# A minibinder on the strands and loops of a glyoxalase-family protein

The surface this binder covers is a patch of strands and neighbouring loops, with two phenylalanines and several acidic side chains. It belongs to a glyoxalase/bleomycin resistance/dioxygenase family protein from Gammaproteobacteria. The binder, 71 residues long, meets it mainly through helix 2. Every structure and binding outcome here is computed, not measured.

Target sequence: MDIQNQGIILNVFNFDKCVSFYKTVFNLPEMFTKIDGDFKLTCLEFGSSYLMLETGGVASESEKDISQNPTILRFNVASIQKALEHICKFDSNAKIIENDWGSIIRVIDPDGNPISIRDNSGFQRQMKI

Starting binder: GPKTIEEAFAAFRALKKKYAKTEAQKQLYNQVYKQMRYIKENLGPILPESEVVAILRKIIESFLPRVLALN

Predicted complex (target, then binder):
Amino acid sequence: MDIQNQGIILNVFNFDKCVSFYKTVFNLPEMFTKIDGDFKLTCLEFGSSYLMLETGGVASESEKDISQNPTILRFNVASIQKALEHICKFDSNAKIIENDWGSIIRVIDPDGNPISIRDNSGFQRQMKI
Amino acid sequence: GPKTIEEAFAAFRALKKKYAKTEAQKQLYNQVYKQMRYIKENLGPILPESEVVAILRKIIESFLPRVLALN
């Protein structure tokens, strides 16, 4: 099998809010949108990959647990401090959580899907173990 | 009842305004719509249209008791 690209399909309920969230909070450029009656999808650039948002998901008022959503989107960033400054414009309670393996910021999207933002340098140090 | 795939989708969309009012009902509507779309895309090219429509009718018929069971 010759894999030439990869991506994630995220099924969302609050489609417009979720598209806007990923475009503005994570600055993901839109690749394309498709509308087929009450089905919609928007494909966003996601580094060298893609994040495709599709209608048909569920929303939770609180953060989804692993039984509701077994997946956590991970964004590796060059500067966790700059990411915090940006995220705080949208979530004033955002904070850096420090661990011996690296630093993270936890965020949830409008459907309650968990997201983890991480310092890329910490990830690279783990790979060298 | 509907005789084409497009008529089946139109019949289902007509239920939205009356039955998909709460968030739970809207979620079910969107999930069933996506199921119908999967049937059209995966079976439409390989089955006669009348057989695909029969499958879609059954899905639509099952929606009403399911959506009415939600509050």

Each design makes one swap in the best design so far, initially the starting binder, and is compared with it.

## The middle of helix 2

What do you think: does Y29→K push affinity up or down?

Prediction: far down. The binder's Y29 rests against the target's D38 and hydrogen-bonds to it, whereas the lysine design has no reliable bound position. An opposite charge alone seems a poor substitute for the tyrosine.

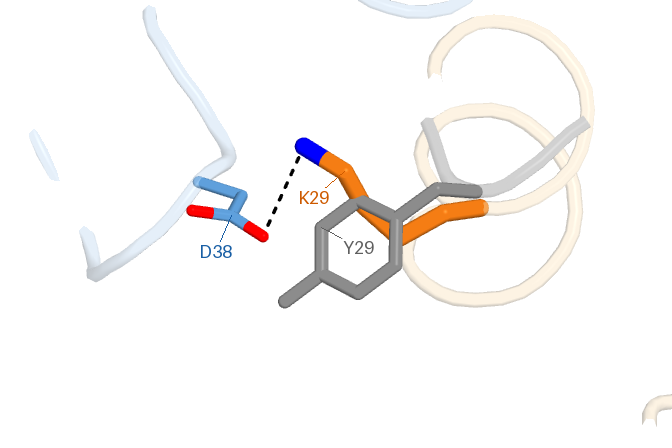
Y29→K beside the target's D38, with the old side chain gray, the new one orange and the target blue. In every panel, a dashed line is a polar contact in that particular model; the text goes by what most predictions agree on, which may be fewer bonds.

Does K34→L sacrifice binding strength?

Prediction: yes, strength is lost. The binder's K34 forms a salt bridge with the target's E54, hydrogen-bonds to N11 and the T55 backbone, and lies against F39. Leucine keeps only the F39 contact, probably leaving those polar partners unsatisfied.

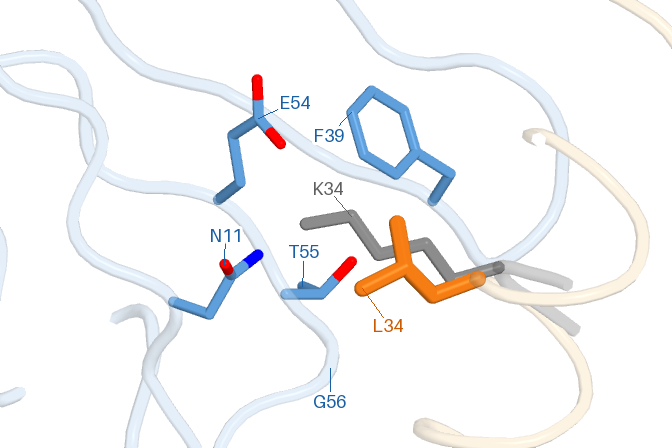
K34→L among the target's N11, F39, E54 and T55.

Does the Y33→K design hold onto the target as well as before?

Prediction: no, far less well. Tyrosine covers the target's G37, D38 and F39 and hydrogen-bonds to the D38 backbone. With lysine the binder cannot be placed with confidence, perhaps because a flexible chain cannot replace that broad ring.

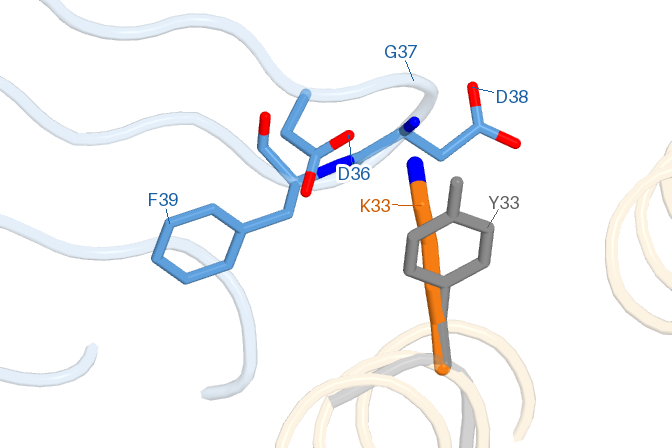
Y33→K laid onto the earlier design's pose, by the target's D36, G37, D38 and F39.

Which binds more tightly, the Y29→H design or the best design so far?

Prediction: the best design so far, by a wide margin. Histidine offers a ring and can hydrogen-bond, yet no dependable complex emerges. It may be too short to meet the target's D38 as tyrosine does.

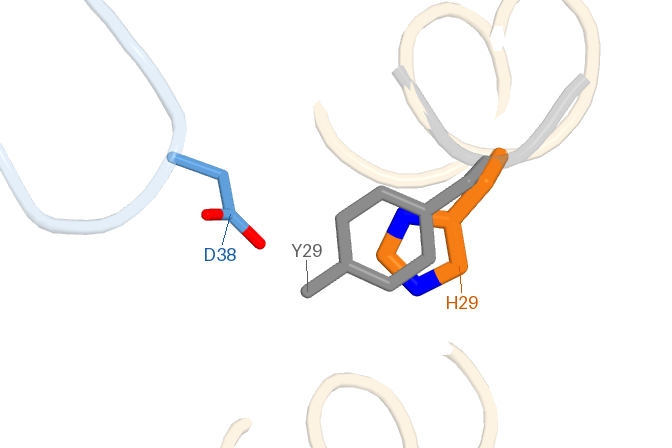
Y29→H beside the target's D38.

Would you expect Y33→F to raise or lower affinity?

Prediction: it falls sharply, and the binder's placement becomes uncertain. Phenylalanine lacks only the hydroxyl, which suggests that the hydrogen bond to the target's D38 backbone matters greatly.

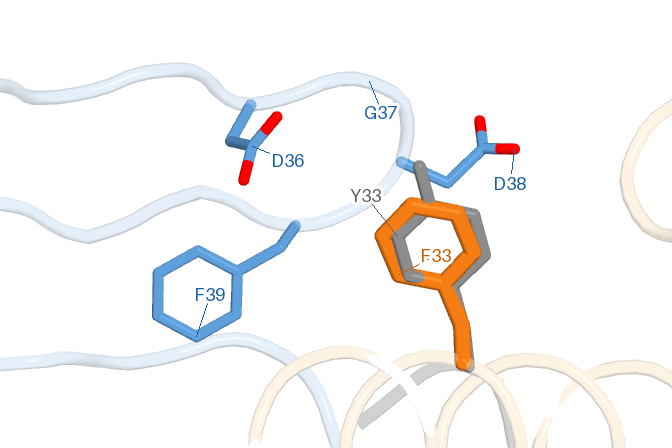
Y33→F with the target's D36, G37, D38 and F39.

Does Y29→R cost binding strength?

Prediction: yes, a great deal. Arginine could in principle pair with the target's D38, but no convincing bound arrangement appears. Together with lysine and histidine, it points to a need for tyrosine's particular shape and hydrogen bond.

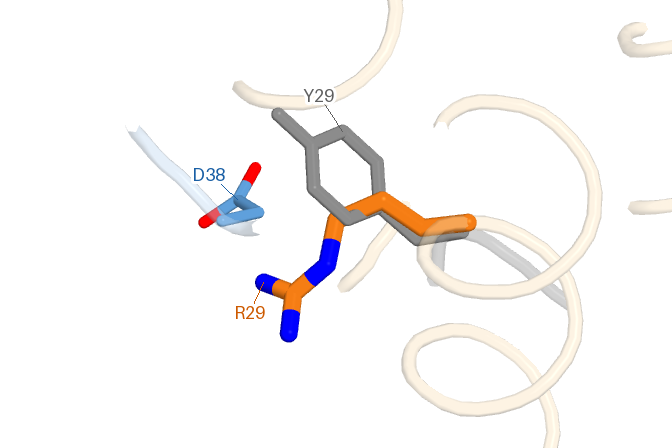
Y29→R beside the target's D38.

## Around the target's F13 and D38

With K26→R, is the binder's hold as good as before?

Prediction: yes, about as good. Both side chains lean on the target's F13, and both are long and positive, so little changes. The binder keeps K26.

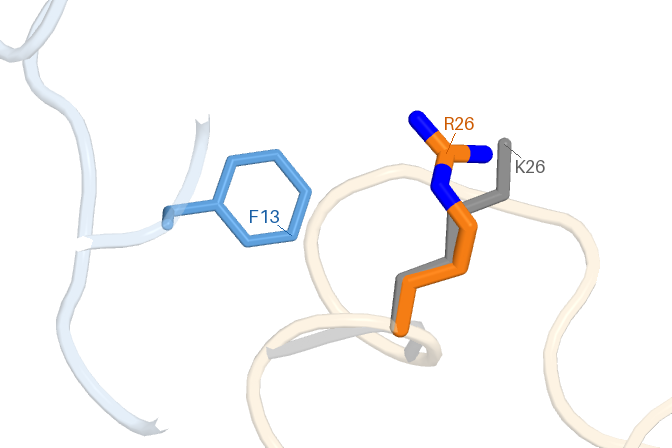
K26→R next to the target's F13.

Set Q27→A against the best design so far: which binds more tightly?

Prediction: neither, they look equivalent. Alanine still touches the target's F13 but gives up V58 and a hydrogen bond to the A59 backbone. Those contacts apparently add little, though the binder retains Q27.

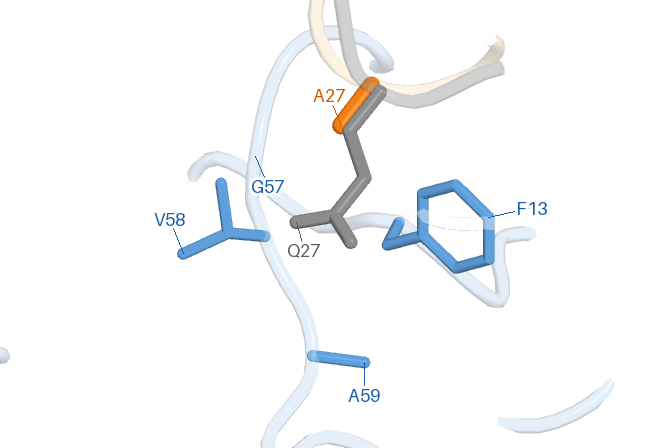
Q27→A with the target's F13, V58 and A59.

Which way does N30→R move affinity?

Prediction: down. Asparagine only grazes the target's F13 and G56. Arginine lies against F13 and hydrogen-bonds to its backbone, while the binder's K16 gains packing against the target's D38. These added contacts do not explain the loss.

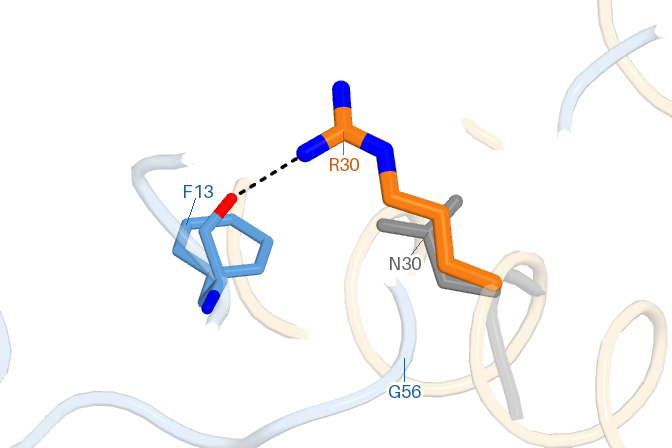
N30→R near the target's F13 and G56.

Is any binding strength given up with K16→Q?

Prediction: yes, binding weakens. From helix 1, the binder's K16 makes a salt bridge with the target's D38. Neutral glutamine hardly reaches that residue, so the missing charge pair is the likely cause.

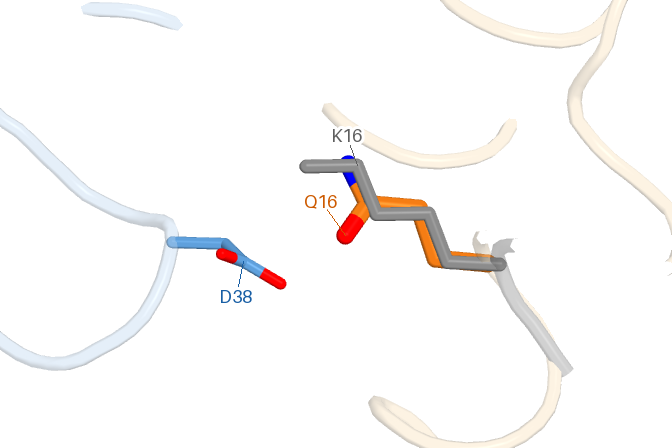
K16→Q beside the target's D38.

Does the E23→R design grip the target as well as before?

Prediction: yes, and even better. Glutamate contacts only the target's F13. Arginine keeps that contact, reaches A59 and hydrogen-bonds to its backbone. A positive charge may also suit a loop that carries the target's E61. This swap is carried forward.

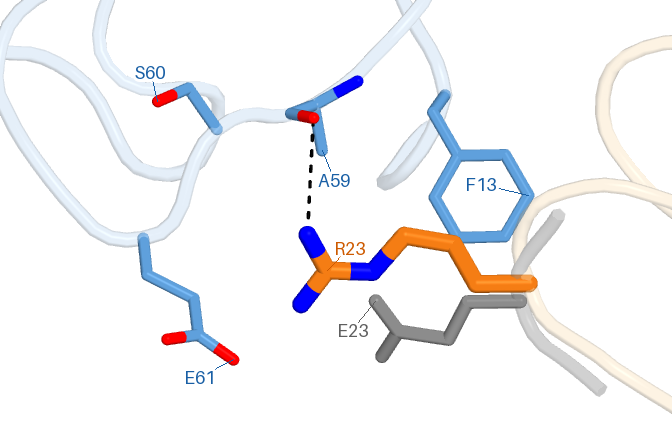
E23→R with the target's F13, A59, S60 and E61.

Which is the tighter binder, the Q27→R design or the best design so far, now carrying R23?

Prediction: the best design so far, by a long way. Glutamine fits against the target's F13, V58 and A59, but arginine leaves the binder without a trustworthy placement. Since alanine is tolerated, the trouble may be bulk, or another positive charge near the binder's R23.

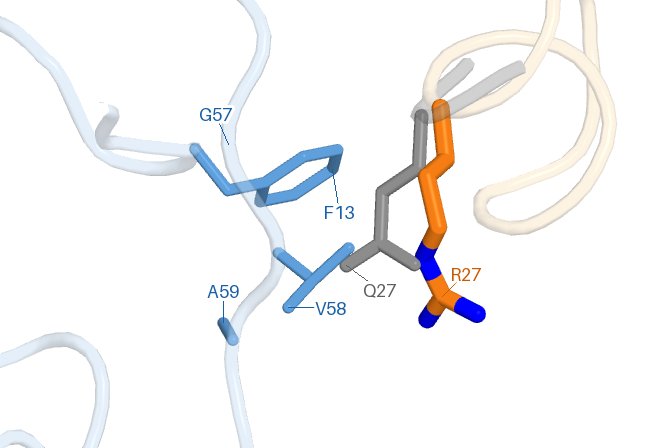
Q27→R with the target's F13, V58 and A59.

## The target's strands and the loops beside them

In your view, does K34→Q send affinity up or down?

Prediction: steeply down. Glutamine preserves the contact with the target's F39 and the bond to the T55 backbone, but loses N11 and trades the E54 salt bridge for a hydrogen bond. As with leucine, the lost charge and N11 bond probably matter.

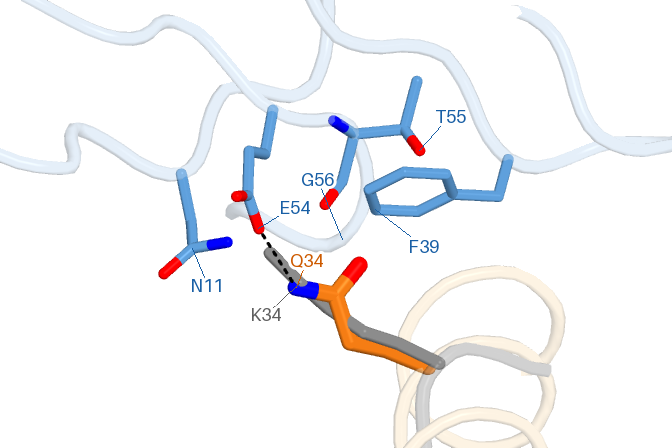
K34→Q among the target's N11, F39, E54 and T55.

With R23 now in the binder, does Y33→F sacrifice strength?

Prediction: yes, heavily again. This time the ring is modelled against the target's G37, D38 and F39, with only the backbone hydrogen bond missing. That strengthens the case for the hydroxyl.

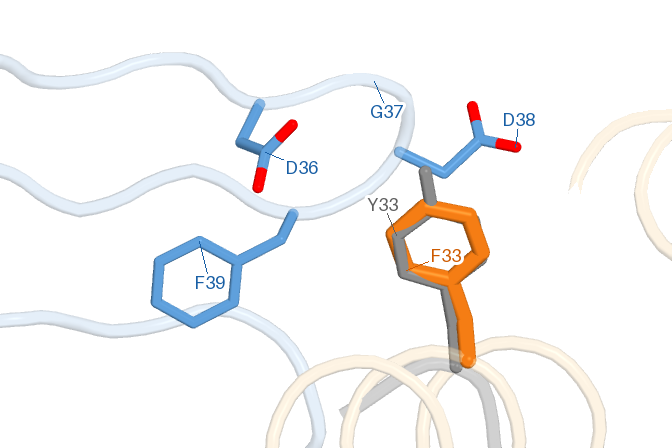
Y33→F by the target's D36, G37, D38 and F39.

After R37→Y, does the binder hold on as well?

Prediction: yes, better still. Arginine forms a salt bridge with the target's D36 and touches F39, but sits near the target's positive K34. Tyrosine hydrogen-bonds to that lysine and lies against all three, plausibly replacing repulsion with a snug fit. Elsewhere, the binder's Q31, Y38 and K40 gain contacts with the target's G56, E54 and D36, respectively. This swap is also carried forward.

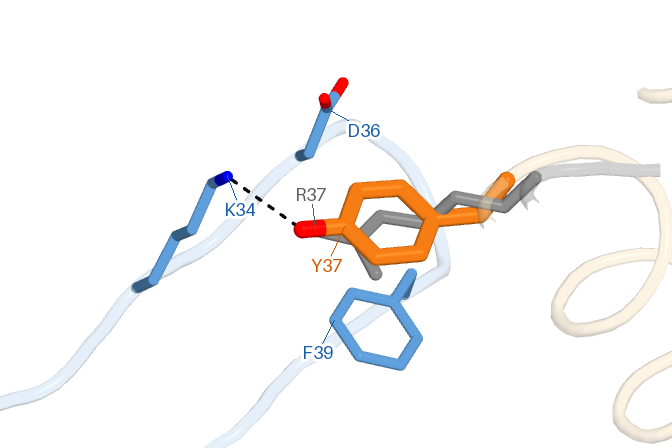
R37→Y with the target's K34, D36 and F39.

Compare Y38→R with this new best design so far: which binds more tightly?

Prediction: neither stands out. A hydrogen bond to the target's E54 becomes a salt bridge without evident benefit, perhaps because the binder's K34 already pairs with that acid. The tyrosine stays.

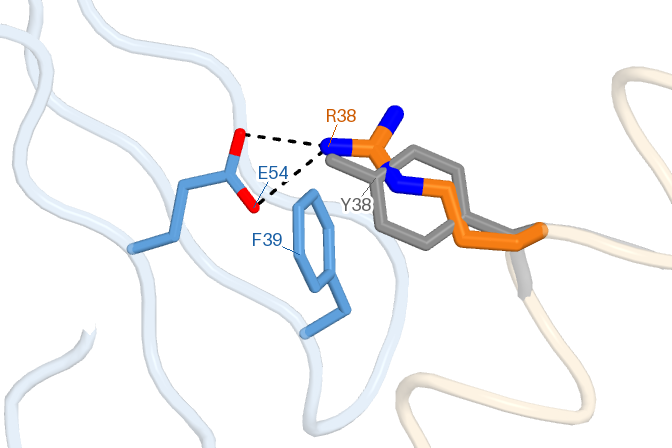
Y38→R near the target's F39 and E54.

Where would you guess Y33→R takes affinity?

Prediction: down. Arginine still touches the target's D38 and F39, and engages D36 through a salt bridge and a backbone hydrogen bond. However, the G37 contact and D38 backbone bond disappear, and the binder's K34 loses its bond to the target's T55. The new contacts seem not to compensate.

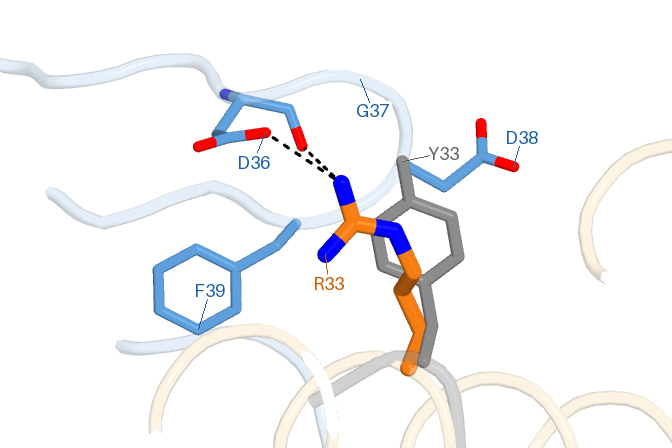
Y33→R with the target's D36, G37, D38 and F39.

In a binder carrying R23 and Y37, does Y33→K cost strength?

Prediction: yes, severely. Once more no reliable complex is found, so gains elsewhere apparently cannot replace tyrosine's fit against the target's G37, D38 and F39.

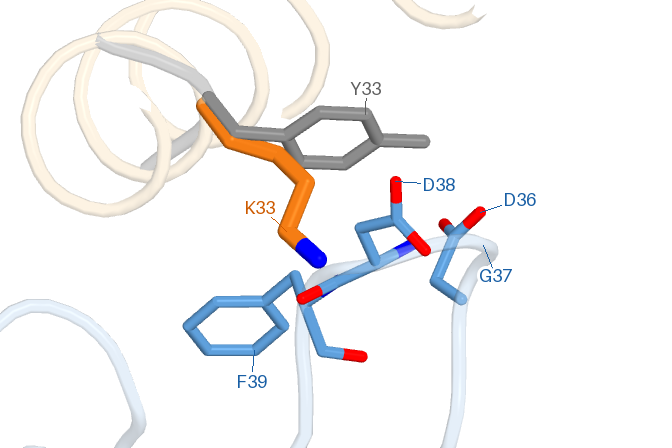
Y33→K laid onto the earlier design's pose, near the target's D36, G37, D38 and F39.

Does the Q31→M design keep its hold on the target?

Prediction: yes, about equally well. Glutamine rests on the target's G56, while methionine merely brushes G56 and V58. This contact appears to contribute little, and the swap is not kept.

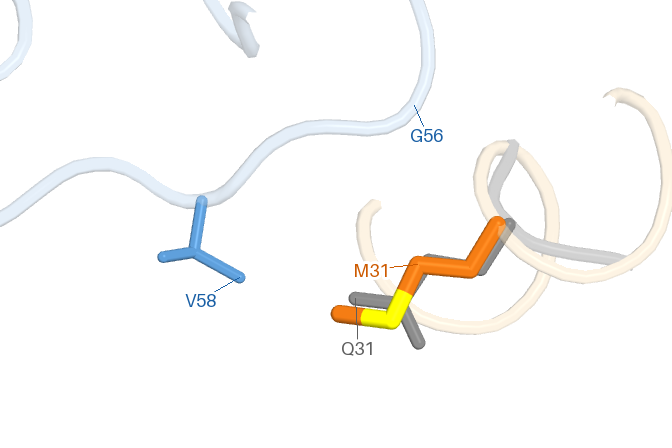
Q31→M near the target's G56 and V58.

## The whole interface

The best design overall is E23→R + R37→Y, predicted to bind far better than the start, with a confidently modelled interface.

Its sequence: GPKTIEEAFAAFRALKKKYAKTRAQKQLYNQVYKQMYYIKENLGPILPESEVVAILRKIIESFLPRVLALN

In this complex, the binder's R23 still lies on the target's F13 but pairs with E61 instead of bonding to A59, so its exact partner is uncertain. The binder's E41 forms a salt bridge with the target's K34, although it also sits near the like-charged D36.

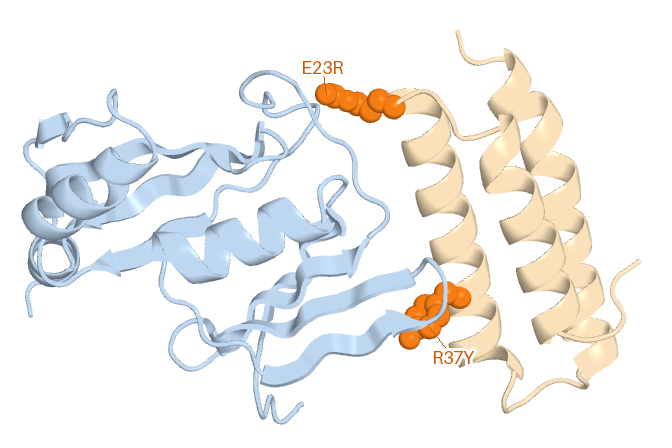
The whole final complex, target pale blue and binder pale orange, with the side chains from E23→R + R37→Y as orange spheres.

What, then, does this target want? The predictions favor tyrosines at binder positions 29 and 33, hydrogen-bonding to the target's D38 and its backbone, and lysines at 16 and 34, pairing with the target's D38 and E54. They also favor arginine at binder position 23, by the target's F13 and E61, and tyrosine at 37, against the target's K34, D36 and F39.

Binder positions 26, 31 and 38 tolerate the swaps tried, and 27 accepts alanine. The predictions argue against replacing the binder's Y29 or Y33, neutralizing its K16 or K34, or placing arginine at 27 or 30. Acidic as this surface is, positive charge is expected to help only where the side chain also fits.